Antibody Fv variants against a bacterial DUF5640 domain-containing protein

Target, DUF5640 domain-containing protein: MKKTLLISMLIAMMSITLTSCDPDDDYYYYDAPFLGSWMSDDHSSSFTFYANGTGVYTDFYTNSSTSITWEADDYNLWIYPNDGWGDTWSYQWDVYGNTLELFDLDYGGYIYYYAY

Starting Fv, numbered sequentially along each chain: VH: EVQLVESGGGLVQPGGSLRLSCAASGFLVSHYNLNWVRQAPGKGLEWVGEIRVKPQGYTTHYAESVKGRFTISRDDSKNSLYLQMNSLKTEDTAVYYCARLRRRPHLGRPHPPPTQPWGQGTTVTVSS VL: DIVMTQTPLSLSVTPGQPASISCKSSQSLVDSNGYTSLNWVLQKPGQSPQRLIYEVSNRVSGVPDRFSGSGSGTDFTLKISRVEAEDVGVYYCMQRVSPPTFGQGTKLEIK

Predicted complex (target, then binder):
């Protein structure tokens, strides 16, 4: 089990006293550590996450960009591409230093992005 | 464990109505587009329709064979998907499945594909 | 609508022998992002459908390596290098470029 999950569980217990009692309020995370722009370690793709729940995914192999919206809680990140037929992209996220670590909940495996 | 379980099938007369339910466990339906697929006795699979997630406006899409007669809905708070079938015809006789149907994998990854759960199906028989 | 045409519709195979199923689409299955959304689905007797192959050639986790998919554009093939008794059922190709459509199905039997 990766250390980030244990740390996130501890943080979540400490933060319970600060938030609304409405569970739906926990999905909008405007101060998320993953806000900003991130480049994959092989430079094949990038994400930009904005505080308003929108963003951009860029695929440098196809030279294409896709508008996205996203929802997140302390552990999960759900990305909704605006491409007509797009499926939800589901991750567990962690941010440490200049690294965004994503665990792909649909396909398995880790993906690493770096702040730029 | 990811599961989908259909219910509400039965015998109904032509012109009648029936409502199917699909209960999910092991994942939150609120984050996923969901589909109905049916299979008439001795026939192949036929897509019935899709309902999208709230961030995509809960939009629905239907096969031409059911458009105007069937309505797909979801209740994310109950983790459930529904199919309202009106003006039923004998050709609507089928086993009905709910399913997650993905268009493509996430870009740039040599990963195993996600589990695409299908339910066990519920049988609808339309006969006089 | 994209029409999916499978051949053959029925296939009887001696255990241990290969099998091959063709799927042809009425138009290209390459989407606007360059992906080919062609899947193979198996329905074993008395069971719900299950996906075997996604995006032409990628095996779903747990699918034996005797299953392989190939093709491009409008022509696709599913091969089973050595058929086993557990492989019986109906095989469907399915496209997801637009609203999904399925081929007619190919019934695989052991002779």
């Amino acid at each position: 089990m990766k250390k980030t999950l244990l740390i996130s569980m501890l943080i979540a217990m400490m933060s319970i006293t600060l938030t609304s009692c409405d569970p739906d309020d926990d999905y909008y995370y405007y101060d998320a550590p993953f806000l900003g722009s991130w480049m994959s370690d092989d430079h094949s793709s990038s994400f930009t996450f904005y505080a308003n729940g929108t963003g951009v995914y860029t695929d440098f192999y196809t030279n294409s960009s896709t508008s996205i919206t996203w929802e997140a809680d302390d552990y999960n990140l759900w990305i909704y591409p605006n491409d007509g037929w797009g499926d939800t992209w589901s991750y567990q996220w962690d941010v440490y230093g200049n690294t965004l670590e994503l665990f792909d909940l649909d396909y398995g495996g880790y993906i690493y992005y770096y702040a730029y | 464990e990811v599961q989908l379980v259909e219910s509400g099938g039965g015998l109904v007369q032509p012109g009648g109505s029936l409502r199917l339910s699909c209960a999910a466990s092991g994942f939150l339906v609120s984050h996923y587009n969901l589909n109905w697929v049916r299979q008439a006795p001795g026939k192949g699979l036929e897509w019935v329709g899709e309902i999208r997630v709230k961030p995509q406006g809960y939009t629905t899409h239907y096969a031409e064979s059911v458009k105007g007669r069937f309505t797909i809905s979801r209740d994310d708070s109950k983790n459930s998907l529904y199919l309202q079938m009106n003006s039923l015809k004998t050709e609507d006789t089928a086993v009905y499945y709910c399913a997650r149907l993905r268009r493509r994998p996430h870009l740039g990854r040599p990963h195993p594909p996600p589990t695409q759960p299908w339910g066990q199906g519920t049988t609808v028989t339309v006969s006089s | 609508d994209i029409v999916m045409t499978q051949t053959p519709l029925s296939l009887s195979v001696t255990p241990g022998q290969p099998a091959s199923i063709s799927c042809k689409s009425s138009q290209s299955l390459v989407d606007s992002n360059g992906y080919t959304s062609l899947n193979w689905v198996l329905q074993k007797p008395g069971q719900s459908p299950q996906r075997l192959i996604y995006e032409v050639s990628n095996r779903v986790s747990g699918v034996p390596d005797r299953f392989s998919g190939s093709g491009s554009g409008t022509d696709f093939t599913l091969k089973i290098s050595r058929v086993e008794a557990e492989d019986v059922g109906v095989y469907y190709c399915m496209q997801r470029v637009s609203p999904p459509t399925f081929g007619q199905g190919t019934k695989l039997e052991i002779k």

All structures and binding effects here are computed predictions, not experimental findings.

The first variant is heavy H31→Q + P105→S + L107→W + P112→W. In the starting design, which is the initial reference, heavy H31 contacts target W78 and T88, heavy P105 and, faintly, P112 meet target Y107, and heavy L107 rests on target Y57. The predicted effect on binding is strongly detrimental. The variant cannot be placed reliably on the target, so contacts cannot show which mutation is responsible, and none is kept.

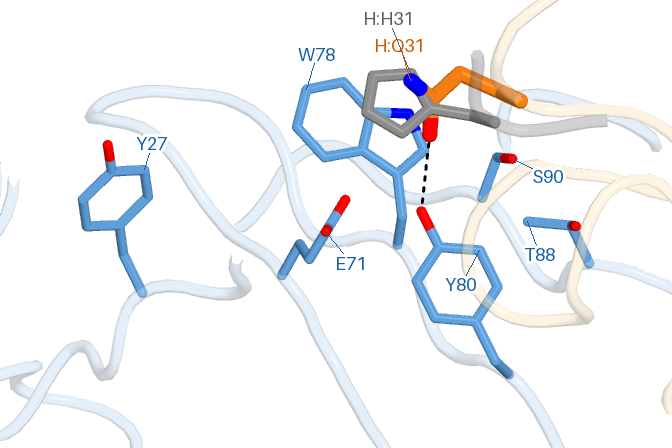
Heavy H31→Q near target E71, W78, Y80 and T88, with the old side chain gray, the new one orange and target residues blue. Here and below, any dashes link polar atoms that lie close in one sampled model; only those that persist from model to model count as bonds in the text.

Heavy Y32→N + R102→N replaces a tyrosine that hydrogen-bonds to target S90 and an arginine that contacts target D87 and T88 and forms a salt bridge with D106. Modelled affinity comes out behind the reference, which stays. No dependable binding geometry emerges. Asparagine may be too short to reach the old partners, but the two mutations cannot be judged separately.

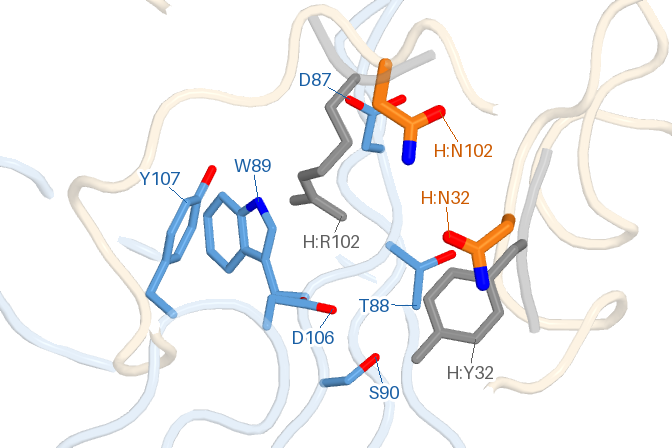
Heavy Y32→N + R102→N, laid onto the reference pose, near target D87, T88, S90 and D106.

Heavy R52→W + light V97→Y alters two faint contacts: the arginine grazes the target's G84–W85–G86 loop, and the valine grazes target W85. The prediction is an improvement, and this variant becomes the reference. The pose shifts, with heavy W52 lying along that loop and light Y97 against target W85. Broad rings plausibly suit a tryptophan flanked by glycines, though neither mutation can be credited alone.

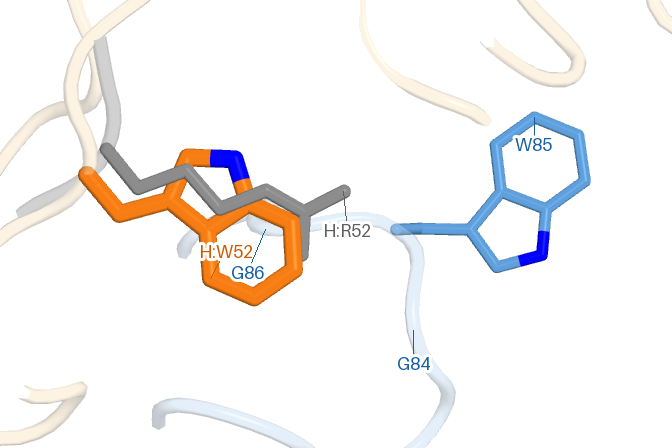
Heavy R52→W beside target G84, W85 and G86.

Heavy R103→E reverses the charge of a residue lying against target D87. The computed effect on binding is detrimental, and the arginine stays. The glutamate's backbone hydrogen-bonds to target D87, and heavy R102 and H106 gain contacts. These gains are probably outweighed by placing a carboxylate near target D87 and D106.

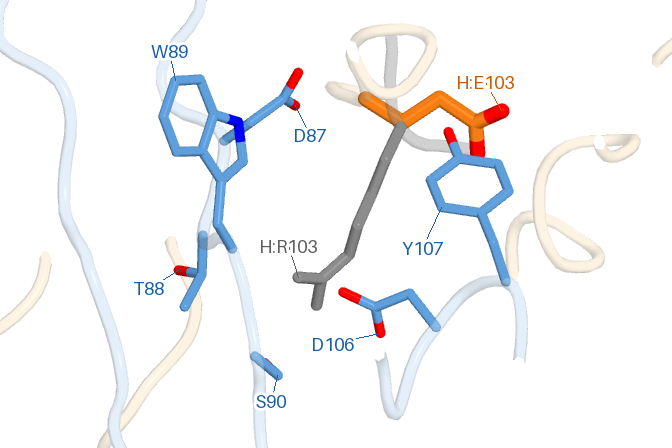
Heavy R103→E near target D87, W89, D106 and Y107.

Next is heavy Q56→D + light S37→R. The glutamine leans on target Y80 and hydrogen-bonds to the target P81 backbone, while the serine touches target W85. Predicted affinity falls far behind the reference, and both mutations are dropped. The modelled complex is too uncertain to interpret. Aspartate cannot donate a hydrogen bond as glutamine does, which may matter, as may a new charge beside target W85.

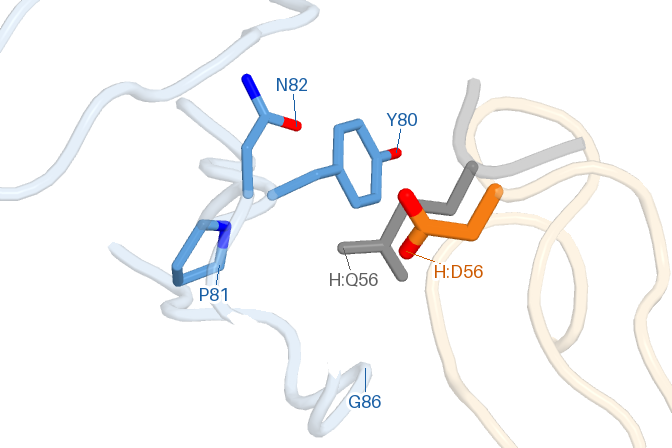
Heavy Q56→D near target Y80, P81, N82 and G86.

Heavy R109→T + H111→G + P112→K + T115→P reworks the later part of CDR-H3. Heavy H111 contacts target Y107 and G108, heavy P112 skims target D106 and Y107, and the other two have no lasting contact. The variant is predicted to improve on the reference and replaces it. Heavy K112 makes a backbone-to-backbone hydrogen bond with target Y107, heavy T109 and G111 touch the target only lightly, and heavy P115 has no stable partner. With a glycine added and a proline relocated, the gain may come from loop shape.

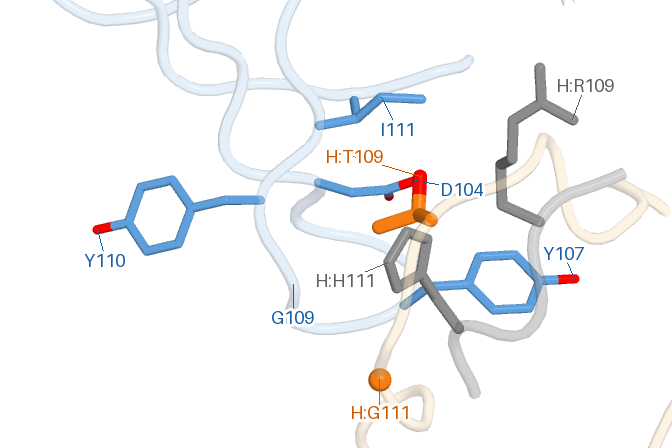
Heavy R109→T + H111→G, with the old binder laid onto the new pose, near target D104, Y107, Y110 and I111.

Heavy R102→P removes an arginine that sits against target D106 and forms a salt bridge with it. The predicted effect on binding is favorable, and the mutation joins the reference. The proline makes no persistent contact, but heavy R104 gains a salt bridge to target D83 and heavy P110 meets target G109. Proline restricts the backbone, so it may position the loop in a way worth more than the lost ion pair.

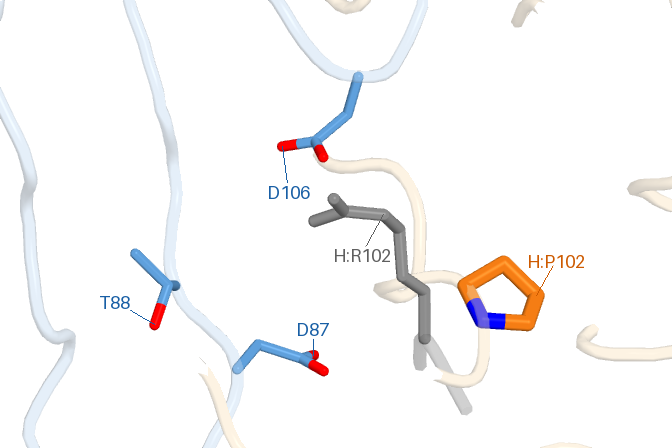
Heavy R102→P near target D87, T88 and D106.

Heavy H31→A + H106→L replaces two histidines. The first hydrogen-bonds to target Y27, E71 and Y80 and also contacts W78 and T88; the second rests on target W89 and hydrogen-bonds to Y91. Computed affinity comes out behind the reference, so both histidines stay. Heavy A31 retains target W78 and T88, and heavy L106 lies against target Y57 and W89. Neither new side chain can hydrogen-bond, which likely explains the loss.

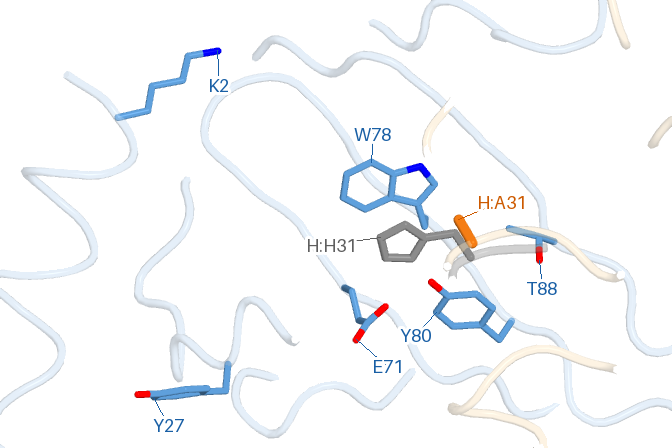
Heavy H31→A near target Y27, E71, W78, Y80 and T88.

Heavy P105→S + P113→A exchanges two prolines that both sit against target Y107. The modelled result is an improvement, giving a new reference. Heavy A113 keeps that contact, heavy S105 only brushes target W89 and Y107, and the target Y107 backbone gains a hydrogen bond with light Y54 while losing one with heavy K112. The contacts do not clearly explain the gain, though a freer loop may settle better. Heavy P105→S, also part of the first variant, is evidently tolerable in this setting.

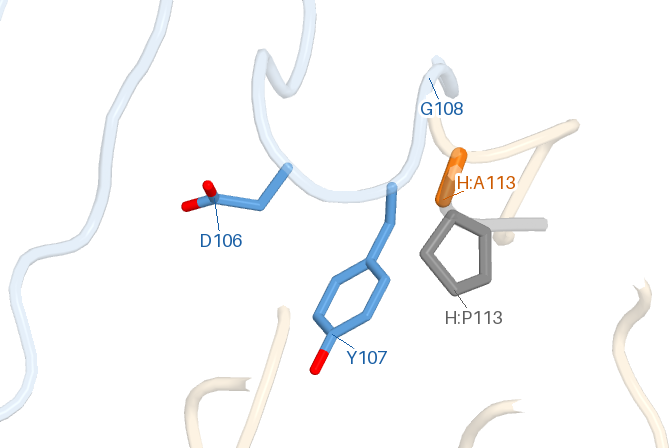
Heavy P113→A beside target D106, Y107 and G108.

Heavy V53→Y + G108→I enlarges a valine resting on target Y80 and a glycine just within reach of target I111. The expected effect on binding is strongly detrimental, and the reference stands. Heavy Y53 adds contacts with target G86 and D87, but heavy Q56 loses target Y80 and P81, and heavy I108 finds no stable partner. The tyrosine may crowd its neighbor out, or CDR-H3 may need the glycine's flexibility.

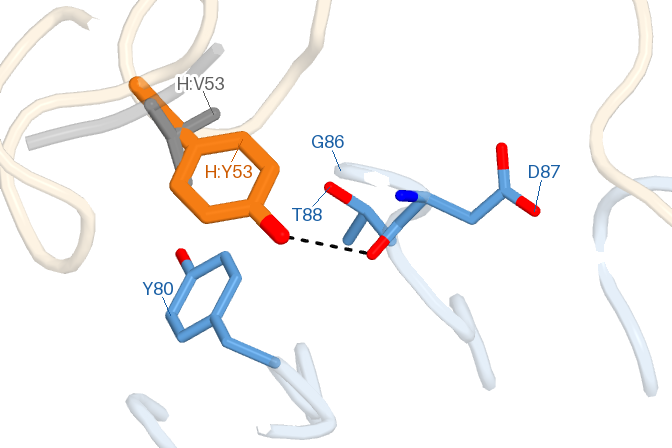
Heavy V53→Y near target Y80, G86, D87 and T88.

In heavy P114→L + light S37→Y, the outgoing proline grazes target L105 and D106, and the serine by now has no consistent contact. Predicted affinity comes out ahead, and both mutations enter the reference. Heavy L114 touches target G108 and pairs its backbone with that of target D106, while light Y37 lies against target W85. Heavy T109 gains a hydrogen bond to target D104, although heavy R100 loses its salt bridge to target D106. The backbone NH that proline lacks and the added ring could each contribute.

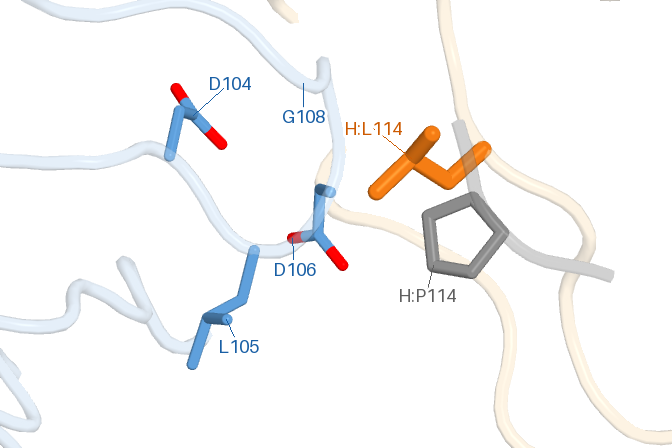
Heavy P114→L near target D104, L105, D106 and G108.

Heavy Y32→E + P102→V + T109→R + L114→I changes residues whose target partners include, respectively, S90, D106, D104 and G108. The prediction is a large regression from the reference, and nothing is carried forward. In a shifted pose, heavy E32 and R109 lose the hydrogen bonds to target S90 and D104, and heavy I114 no longer reaches target G108. Heavy R103 trades salt bridges with target D104 and D106 for one with D87. Glutamate may be repelled by this acidic surface, and arginine may be too long for the threonine's place.

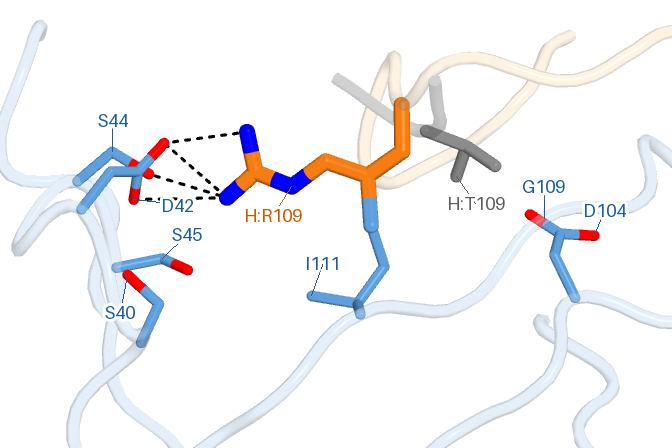
Heavy T109→R near target D42, D104, G109 and I111.

Heavy W52→R + L114→K restores the original arginine beside target G84–G86 and replaces the leucine contacting target D106 and G108. The computed effect on binding is about neutral, so the reference is unchanged. Heavy R52 rests on target W85 and hydrogen-bonds to the backbones of G84 and W85, while heavy K114 keeps the backbone bond to target D106. Polar contacts may substitute for the ring's packing, although the two mutations could also offset each other.

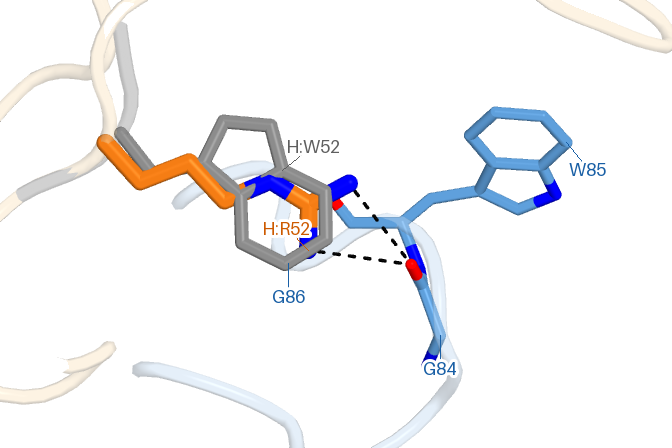
Heavy W52→R beside target G84, W85 and G86.

Heavy Y32→K + G111→A changes the tyrosine that touches and hydrogen-bonds to target S90 and a glycine that skims target Y107–G109. Modelled affinity comes out far behind the reference, and neither mutation is kept. Heavy K32 still bonds to target S90 and adds a salt bridge to D106, but heavy H31, Q56 and P102 lose contacts with target E71, P81 and D106, respectively. Heavy A111 has no lasting contact. The ring may matter beyond its hydrogen bond, or the added methyl may distort CDR-H3.

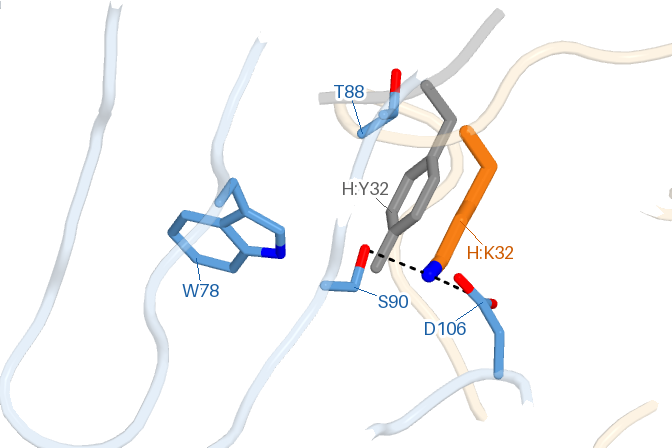
Heavy Y32→K near target W78, T88, S90 and D106.

The best design overall carries heavy R52→W + R102→P + P105→S + R109→T + H111→G + P112→K + P113→A + P114→L + T115→P and light S37→Y + V97→Y. It is predicted to bind far better than the start, with a confidently modelled interface.

Final Fv: VH: EVQLVESGGGLVQPGGSLRLSCAASGFLVSHYNLNWVRQAPGKGLEWVGEIWVKPQGYTTHYAESVKGRFTISRDDSKNSLYLQMNSLKTEDTAVYYCARLPRRSHLGTPGKALPQPWGQGTTVTVSS VL: DIVMTQTPLSLSVTPGQPASISCKSSQSLVDSNGYTYLNWVLQKPGQSPQRLIYEVSNRVSGVPDRFSGSGSGTDFTLKISRVEAEDVGVYYCMQRYSPPTFGQGTKLEIK

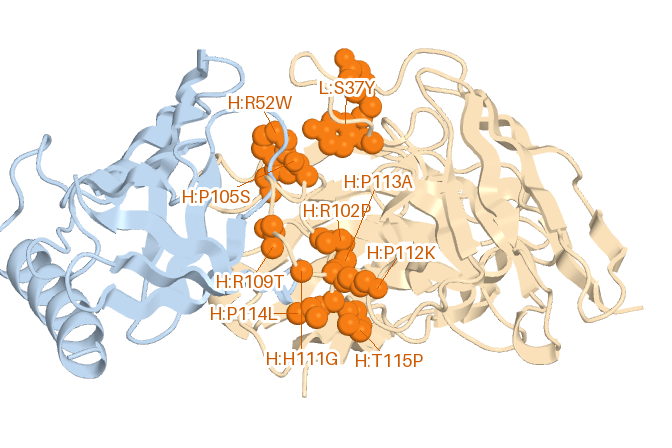
The final complex, with the target pale blue, the binder pale orange and side chains that differ from the start as orange spheres.

The predictions favor a binder that covers the target's aromatic residues and complements its acidic loops. Around target W85 they favor large side chains, with tyrosines at light 37 and 97 and tryptophan at heavy 52, where arginine also appears workable. Along target E71, W78, Y80, P81 and S90, they favor keeping the hydrogen-bonding heavy H31, Y32 and Q56 and a compact heavy V53. At target D104–G109, they favor a positive heavy R103, a small polar heavy T109, a small heavy A113, proline at heavy 102, and non-proline residues at heavy 112 and 114, whose backbones bond to the target's.

The predictions disfavor variants that put acidic residues at heavy 32, 56 or 103, otherwise replace heavy Y32, make both histidines at heavy 31 and 106 nonpolar, or add bulk at heavy 53 and 108. Only heavy R102→P and R103→E are tested alone, so the other preferences are inferred from combinations. A new salt bridge is not by itself a sign of better predicted binding, especially when existing contacts are lost along with it.